Scientist: The binder covers a patch of a DUF2249 domain-containing protein where prolines and a phenylalanine lie among charged side chains and histidines.

The target is: MSNEGKIVELDLRQMPPFERHDKIFEIWESLKPGEAIRIINDHNPKPLHYQFDVEQKGKYEWIDEQSGPKDWIAKIKRI

The starting antibody Fv is: VH: QVQLVQSGAEVKKPGASVKVSCKASGYTFTSYYMHWVRQAPGQGLEWMGYILPSTGLTKYNEKFKGKATMTSDTSASTAYMELSSLRSDDTAVYYCARYRQKGYGMDYWGQGTTVTVSS VL: DIVMTQSPSTLSASVGDRVTITCKASQSVDTYVAWYQQKPGKAPKLLISDASTLQSGVPSRFSGSGSGTEFTLTISSLQPDDFATYFCQQSYKTPLTFGQGTKLEIK

In silico complex, binder last:
Amino acid sequence: MSNEGKIVELDLRQMPPFERHDKIFEIWESLKPGEAIRIINDHNPKPLHYQFDVEQKGKYEWIDEQSGPKDWIAKIKRI
Amino acid sequence: QVQLVQSGAEVKKPGASVKVSCKASGYTFTSYYMHWVRQAPGQGLEWMGYILPSTGLTKYNEKFKGKATMTSDTSASTAYMELSSLRSDDTAVYYCARYRQKGYGMDYWGQGTTVTVSS
Amino acid sequence: DIVMTQSPSTLSASVGDRVTITCKASQSVDTYVAWYQQKPGKAPKLLISDASTLQSGVPSRFSGSGSGTEFTLTISSLQPDDFATYFCQQSYKTPLTFGQGTKLEIK
Repeated sequence: MSNEGKIVELDLRQMPPFERHDKIFEIWESLKPGEAIRIINDHNPKPLHYQFDVEQKGKYEWIDEQSGPKDWIAKIKRI
Repeated sequence: QVQLVQSGAEVKKPGASVKVSCKASGYTFTSYYMHWVRQAPGQGLEWMGYILPSTGLTKYNEKFKGKATMTSDTSASTAYMELSSLRSDDTAVYYCARYRQKGYGMDYWGQGTTVTVSS
Repeated sequence: DIVMTQSPSTLSASVGDRVTITCKASQSVDTYVAWYQQKPGKAPKLLISDASTLQSGVPSRFSGSGSGTEFTLTISSLQPDDFATYFCQQSYKTPLTFGQGTKLEIK
């Protein structure tokens, strides 16, 4: 697949809260430009989106793939 | 019937080490995180870190890296925390506490182990 | 680190009073806040998880609310058994952090 952006999928619903944030950023820091992380969450990731807007401005693209009410799916691409 | 039973009180001199045990019963030991929390005399609660017994995965509060070492023995359903190079300010009660895998709090606690470091 | 700030630090109240303890987080922690009760010489006891979920065996006079940065623990009618120190705790990210505690004393 010479035209990828690698997407790393992470299902947060099976993790305790204290692992979710750490794991997201562990994966994020390993991504190259054009690659993405897709998170599947049982909570609205508003706090995370805000953190990206503050700390990663201009370095990410946020795409909501599903906005609840049960599951939230977001793809966060590294620019 | 979930129960966490910790080893008894310890009195140590500065520079020594201590290993506190936390024996679990009444649940599947490898399916839950074990957290360690300390409470210095007259003080609040301070999180030290956790271990996940099924994998041996640990996470330490940066303050205790190099001081604390967390391990477990799944065959004995026992978690351990070793404190090295003890100082007088390591005097505290040390608790183990279980954290539910899909839960949101430390639902069962050990009775606490008092470690006293005498000058 | 996320700082959890409790108020008040000490609270004097009478049996039958409605008591409210607040906890403020230095950044959003979603609903990932727990409340603990601790009596002298004893381990903490979980009262409330996920901001508002009452733990099994905890009297219904205890309730919790909040999300984001502000959280409350309420005791609707104080009983003699409720004199203790109360702690909030966030588990949104490591290190997990506790509030400094609120000592609840009887008048």

Colleague: All structures and binding effects here are computed, not measured. Numbering is sequential along each chain; H: marks the heavy chain, L: the light, and unprefixed residues are the target's.

Scientist: H:K102 in CDR-H3 grazes R13 and Q14, and L:K93 in CDR-L3 rests against H21. Are H:K102R and L:K93R worth keeping?

Colleague: Not especially; predicted binding barely changes. Both arginines preserve the charge and contacts. The start remains the current lead, and only improvements carry forward.

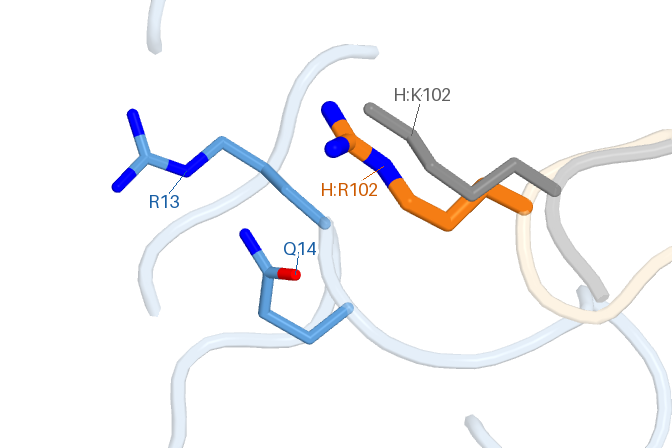
H:K102R beside R13 and Q14, with the old side chain gray, the new orange and target residues blue. Dashes in these pictures mark polar contacts in a single prediction; some don't hold up in repeat predictions, and the text doesn't count them.

Scientist: L:Y32 in CDR-L1 touches P17 and H43 and hydrogen-bonds to R20, while L:Y92 meets H21. Would L:Y32E with L:Y92F make a poorer binder?

Colleague: Yes, a poorer one is predicted. No reliable pose emerges, so losing the L:Y32 ring is only a possible cause.

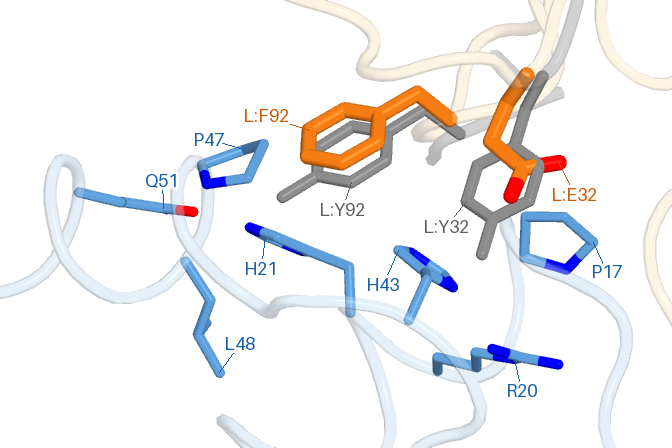
L:Y32E and L:Y92F near P17, R20, H21 and H43.

Scientist: H:Y50 in CDR-H2 lies against F18, and L:D30 brushes H43 and N44. Before I order H:Y50M with L:D30Y, do they hurt?

Colleague: Yes, predicted binding suffers badly. The mutant's placement is uncertain, though F18 may miss its aromatic neighbour.

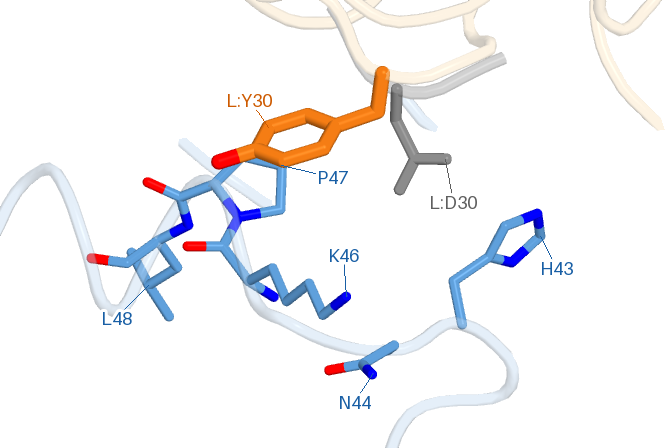
L:D30Y overlaid on the earlier pose, near H43, N44 and P47.

Scientist: L:D30 skims H43 and N44, and L:L96 contacts F18. Are L:D30E and L:L96Q worth adopting?

Colleague: No, modelled binding declines. L:E30 hydrogen-bonds to H43 and reaches P47. L:Q96 still meets F18, but a polar amide probably suits that ring less than leucine does.

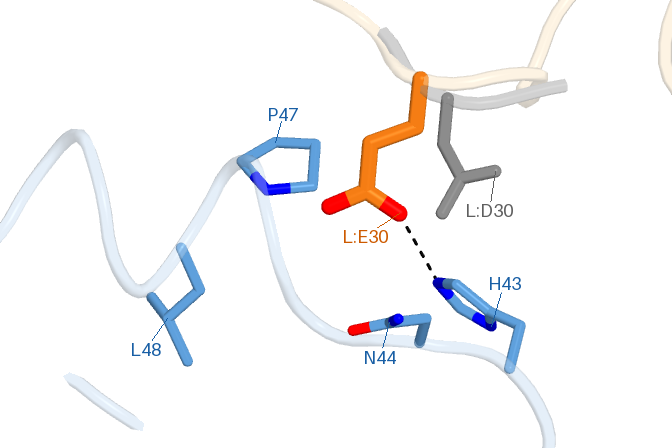
L:D30E beside H43, N44 and P47.

Scientist: L:S28 grazes P47, and L:T94 hydrogen-bonds to D22. Suppose L:S28Y and L:T94L are present: is binding poorer?

Colleague: No, it is predicted to be about as good. L:Y28 covers P47 and L:L94 meets F18, perhaps offsetting the loss of the threonine's bond, the H:K59 salt bridge to D22 and L:Y92's contact with H21.

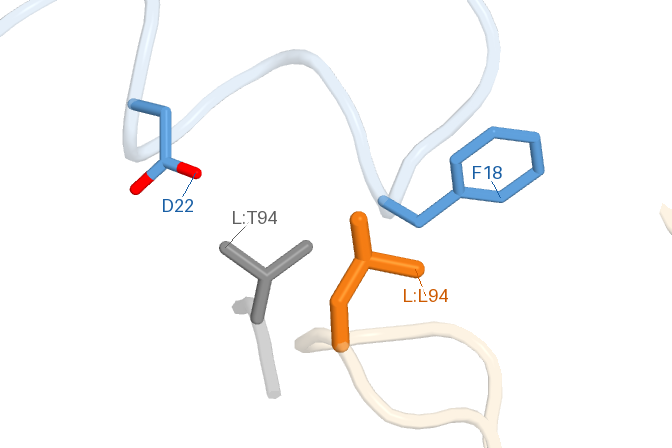
L:T94L with F18 and D22.

Scientist: L:S91 shares a backbone hydrogen bond with F18, and L:S28 just reaches P47. Does ordering L:S28A with L:S91Y cost anything?

Colleague: No, the prediction is essentially neutral. L:A28 settles against P47, and L:Y91 against P17 with the backbone bond intact. The extra packing brings no evident benefit.

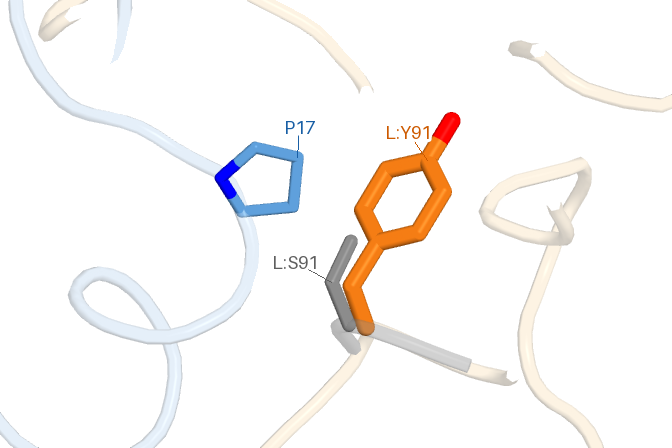
L:S91Y beside P17.

Scientist: H:Y33 in CDR-H1 spans P16, F18 and E19, hydrogen-bonding to the last, and H:K102 skims R13 and Q14. Would you keep H:Y33R with H:K102Y?

Colleague: Not especially; computed binding hardly moves. H:R33 spans the same residues and salt-bridges E19, while H:Y102 meets Q14. Losing the H:K59 bridge to D22 may cancel those gains.

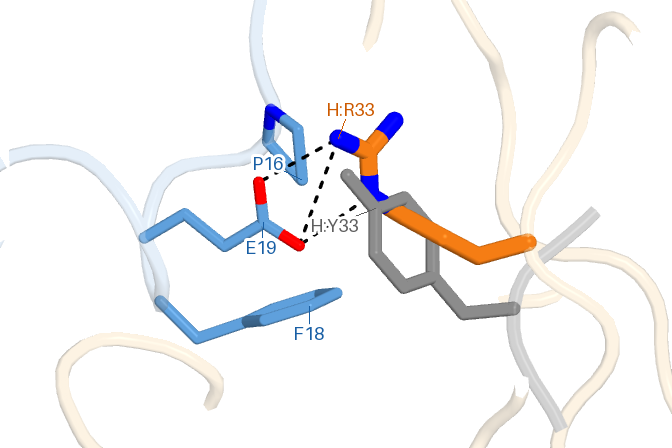
H:Y33R with P16, F18 and E19.

Scientist: H:L57 in CDR-H2 scarcely reaches E19, and H:Y99 in CDR-H3 covers P16, P17 and F18. Would H:L57K with H:Y99W bind more poorly?

Colleague: No, better by prediction, and this becomes the current lead. H:K57 salt-bridges E19, and H:W99 covers P17 and F18. Charge pairing or the broader ring on this nonpolar patch could help; this mutant cannot separate them.

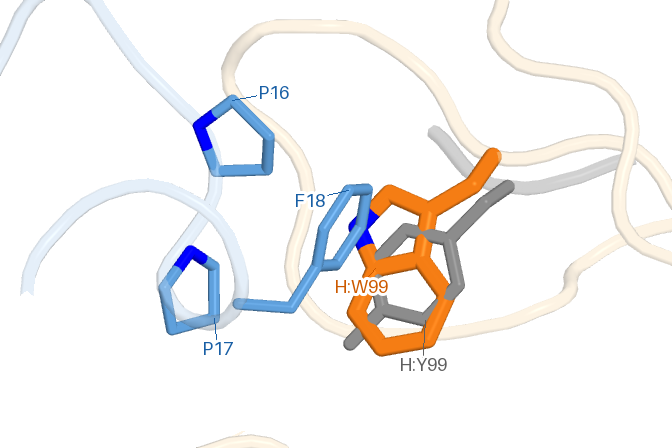
H:Y99W with P16, P17 and F18.

Scientist: H:Y104 now touches P17 and H43 and hydrogen-bonds to R20 and D42, while L:D30 contacts H43 and P47. Do H:Y104F and L:D30R hurt?

Colleague: Yes, modelled binding suffers. H:F104 meets P17, R20 and H43 without the hydroxyl's bonds, L:R30 retains only P47, and D22 loses its bonds to H:K59 and L:T94. Either replacement could be responsible.

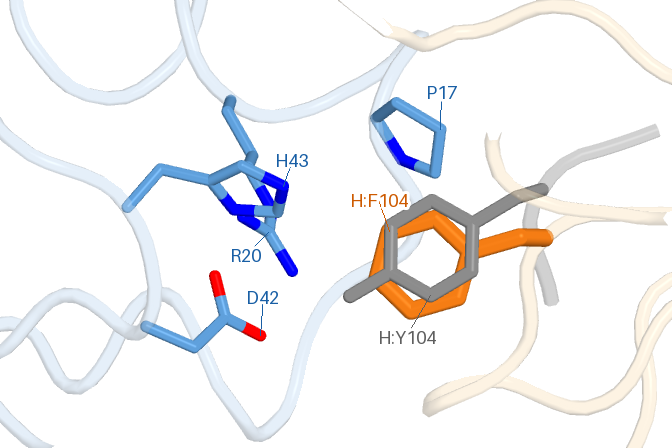
H:Y104F among P17, R20, D42 and H43.

Scientist: Is H:Y104F, removing that same hydroxyl, worth keeping alongside H:K57D, which replaces E19's salt-bridge partner?

Colleague: Not especially; expected binding barely changes. H:D57 has no stable contact, and H:F104 keeps P17 and H43. Bridge and hydroxyl both seem dispensable, which casts suspicion on L:D30R in the previous mutant.

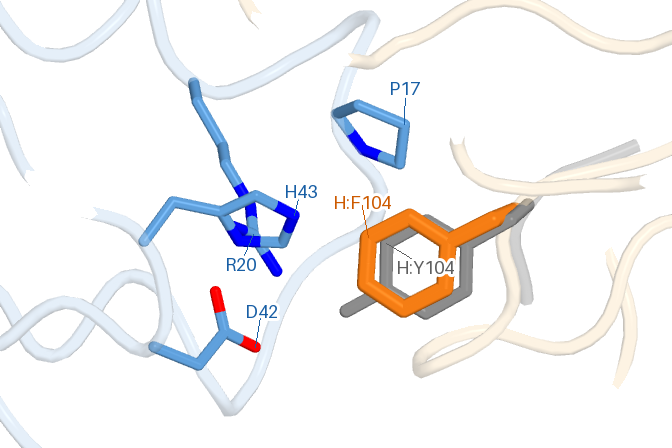
H:Y104F beside P17, R20, D42 and H43.

Scientist: H:G103 brushes P16 and P17, and L:Y92 leans on H21. With H:G103I and L:Y92N, is the binder poorer?

Colleague: Yes, poorer in the prediction. H:I103 finds no lasting contact, and L:N92 leaves H21, only grazing P17 and F18. The missing ring may matter, or isoleucine may distort CDR-H3, where H:K102 loses a hydrogen bond to Q14.

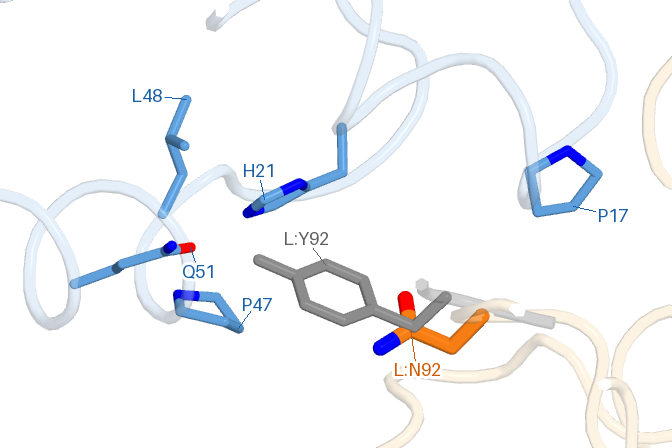
L:Y92N near P17, H21 and P47.

Scientist: L:D30 contacts H43 and P47, and L:T31 hydrogen-bonds to H43. Before I order L:D30L with L:T31P, is there a penalty?

Colleague: No, they are computed as essentially neutral. L:L30 skims P47 and L:P31 rests against H43. That histidine loses its bonds to L:T31 and L:D50, but a new one from L:Y32 to N41 may compensate.

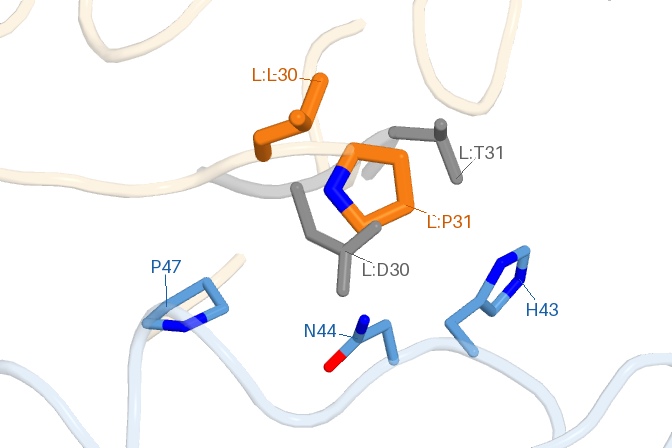
L:D30L and L:T31P near H43, N44 and P47.

Scientist: H:K57 pairs with E19, and L:Y92 touches H21. Is the reversion H:K57L with L:Y92W worth adopting?

Colleague: Not especially; predicted binding stays similar. H:L57 gives up the bridge, while L:W92 spreads across H21, P47 and L48. A large aromatic seems acceptable there.

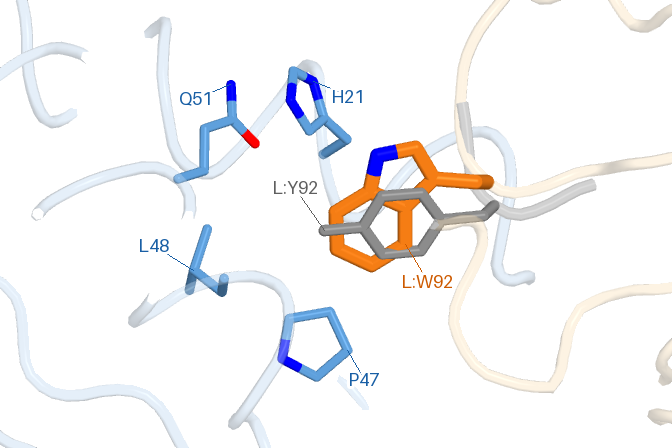
L:Y92W with H21, P47 and L48.

Scientist: H:Y104 bonds to R20 and D42, and L:K93 lies along H21. Would H:Y104W with L:K93Q weaken binding?

Colleague: No, it should be about as good, by prediction. H:W104 loses those bonds but touches P17, R20 and H43, and L:Q93 adds a hydrogen bond to H21. Ring packing may be what H:Y104 chiefly supplies.

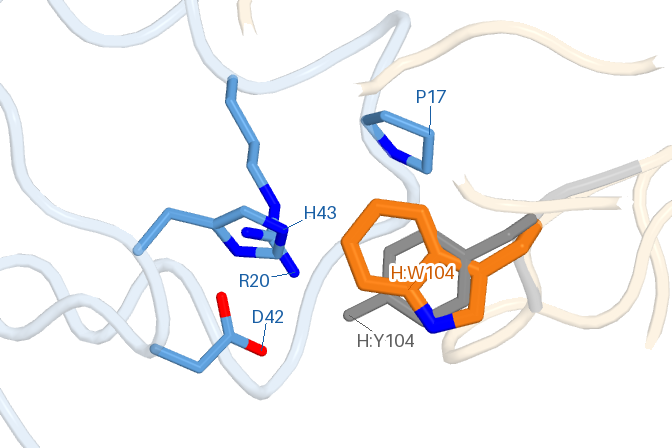
H:Y104W among P17, R20, D42 and H43.

Scientist: L:S28 sits against P47, and L:T31 hydrogen-bonds to H43. If I order L:S28D with L:T31S, does binding suffer?

Colleague: No, they are predicted to help, and this becomes the current lead. Both new residues keep the old contacts, which leaves the gain unexplained.

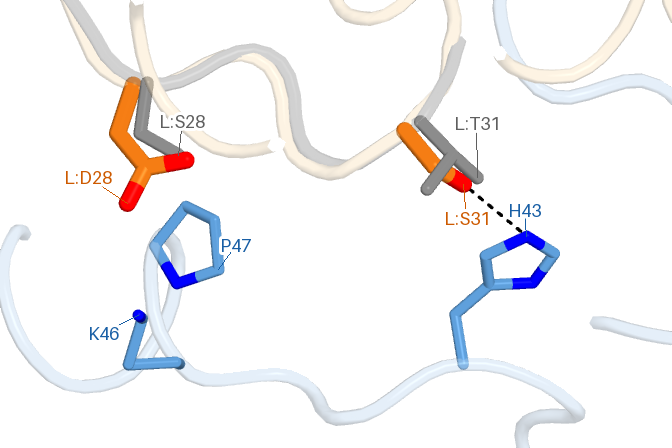
L:S28D and L:T31S near H43, K46 and P47.

Scientist: H:Y32 in CDR-H1 has no persistent target contact, and L:S31 bonds to H43. Are H:Y32D and L:S31G worth keeping?

Colleague: Yes, predicted binding improves greatly, making this the current lead. H:D32 still has no stable contact, L:G31 merely brushes H43, and H:Y104 shifts its packing from H43 to R20. These contacts don't explain the gain; loop shape or overall charge might.

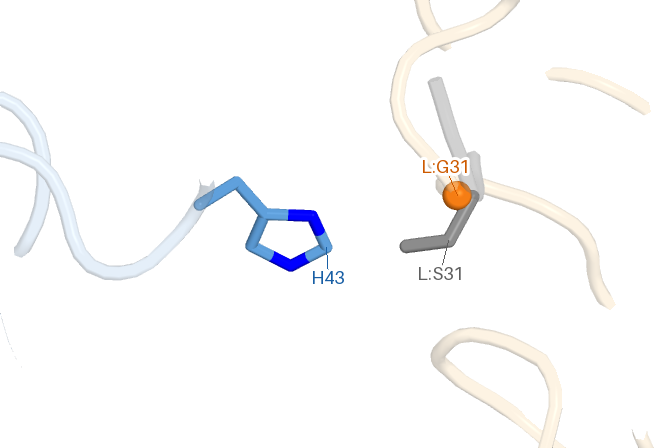
L:S31G beside H43.

Scientist: H:Y33 covers P16, F18 and E19, and L:D50 in CDR-L2 hydrogen-bonds to H43. Suppose we have H:Y33K and L:D50F: a poorer binder?

Colleague: Yes, far poorer as modelled. H:K33 salt-bridges E19 but leaves P16, and L:F50 touches H43 without bonding. H:K57 and H:K59 both lose their bridges, possibly because positive charges crowd together.

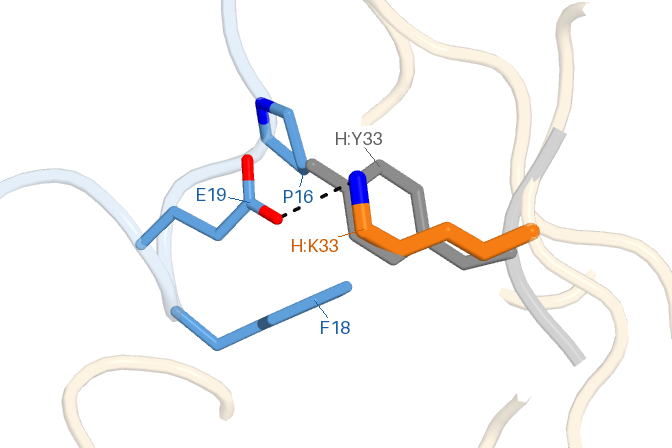
H:Y33K with P16, F18 and E19.

Scientist: H:Y33 holds that same patch, while L:S91 touches P17 and bonds to F18's backbone. Before I order H:Y33W with L:S91V, do they hurt?

Colleague: Yes, computed binding falls sharply. H:W33 keeps the tyrosine's contacts, but L:V91 retains only P17, and H:Q101 and H:K102 release Q14. The larger ring or the branched valine may displace the loops.

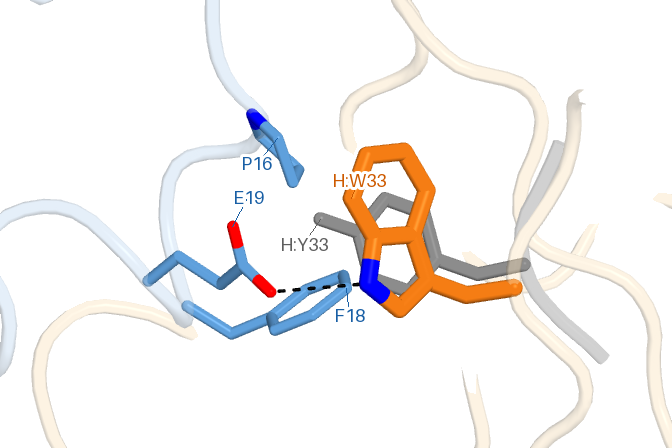
H:Y33W with P16, F18 and E19.

Scientist: Which design is best overall?

Colleague: The one carrying H:Y32D, H:L57K, H:Y99W, L:S28D and L:T31G, predicted to bind far better than the start.

Its sequence is: VH: QVQLVQSGAEVKKPGASVKVSCKASGYTFTSDYMHWVRQAPGQGLEWMGYILPSTGKTKYNEKFKGKATMTSDTSASTAYMELSSLRSDDTAVYYCARWRQKGYGMDYWGQGTTVTVSS VL: DIVMTQSPSTLSASVGDRVTITCKASQDVDGYVAWYQQKPGKAPKLLISDASTLQSGVPSRFSGSGSGTEFTLTISSLQPDDFATYFCQQSYKTPLTFGQGTKLEIK

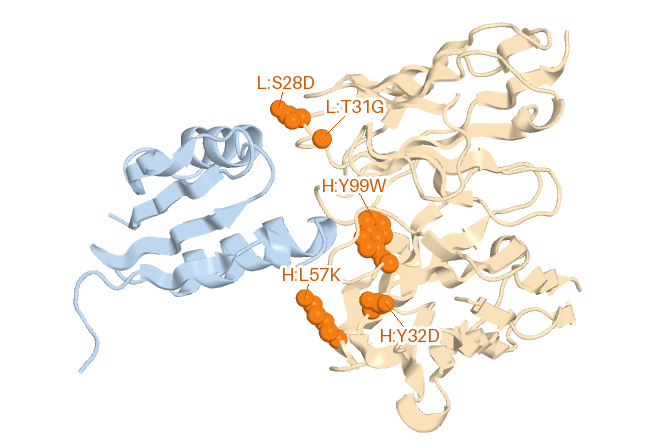
The final complex, target pale blue and binder pale orange, with side chains that differ from the start as orange spheres.

Scientist: What does this target want from a binder?

Colleague: The predictions favor a largely aromatic enclosure: H:Y33, H:H35, H:Y50, H:W99 and L:L96 around F18, with H:Y104 and L:Y32 on P17, a backbone bond from L:S91, and an aromatic at L:92 beside H21. At the rim, lysines face E19 and D22 and L:D50 bonds to H43, though the E19 bridge looks optional. They also favor aspartates at H:32 and L:28 together with a small residue at L:31, for unclear reasons.

Since replacements come in pairs, individual blame is tentative. Still, the predictions argue against removing the rings at H:50, L:32 or L:92, making L:96 polar, putting arginine at L:30, or combining H:Y33K with L:D50F or H:Y33W with L:S91V.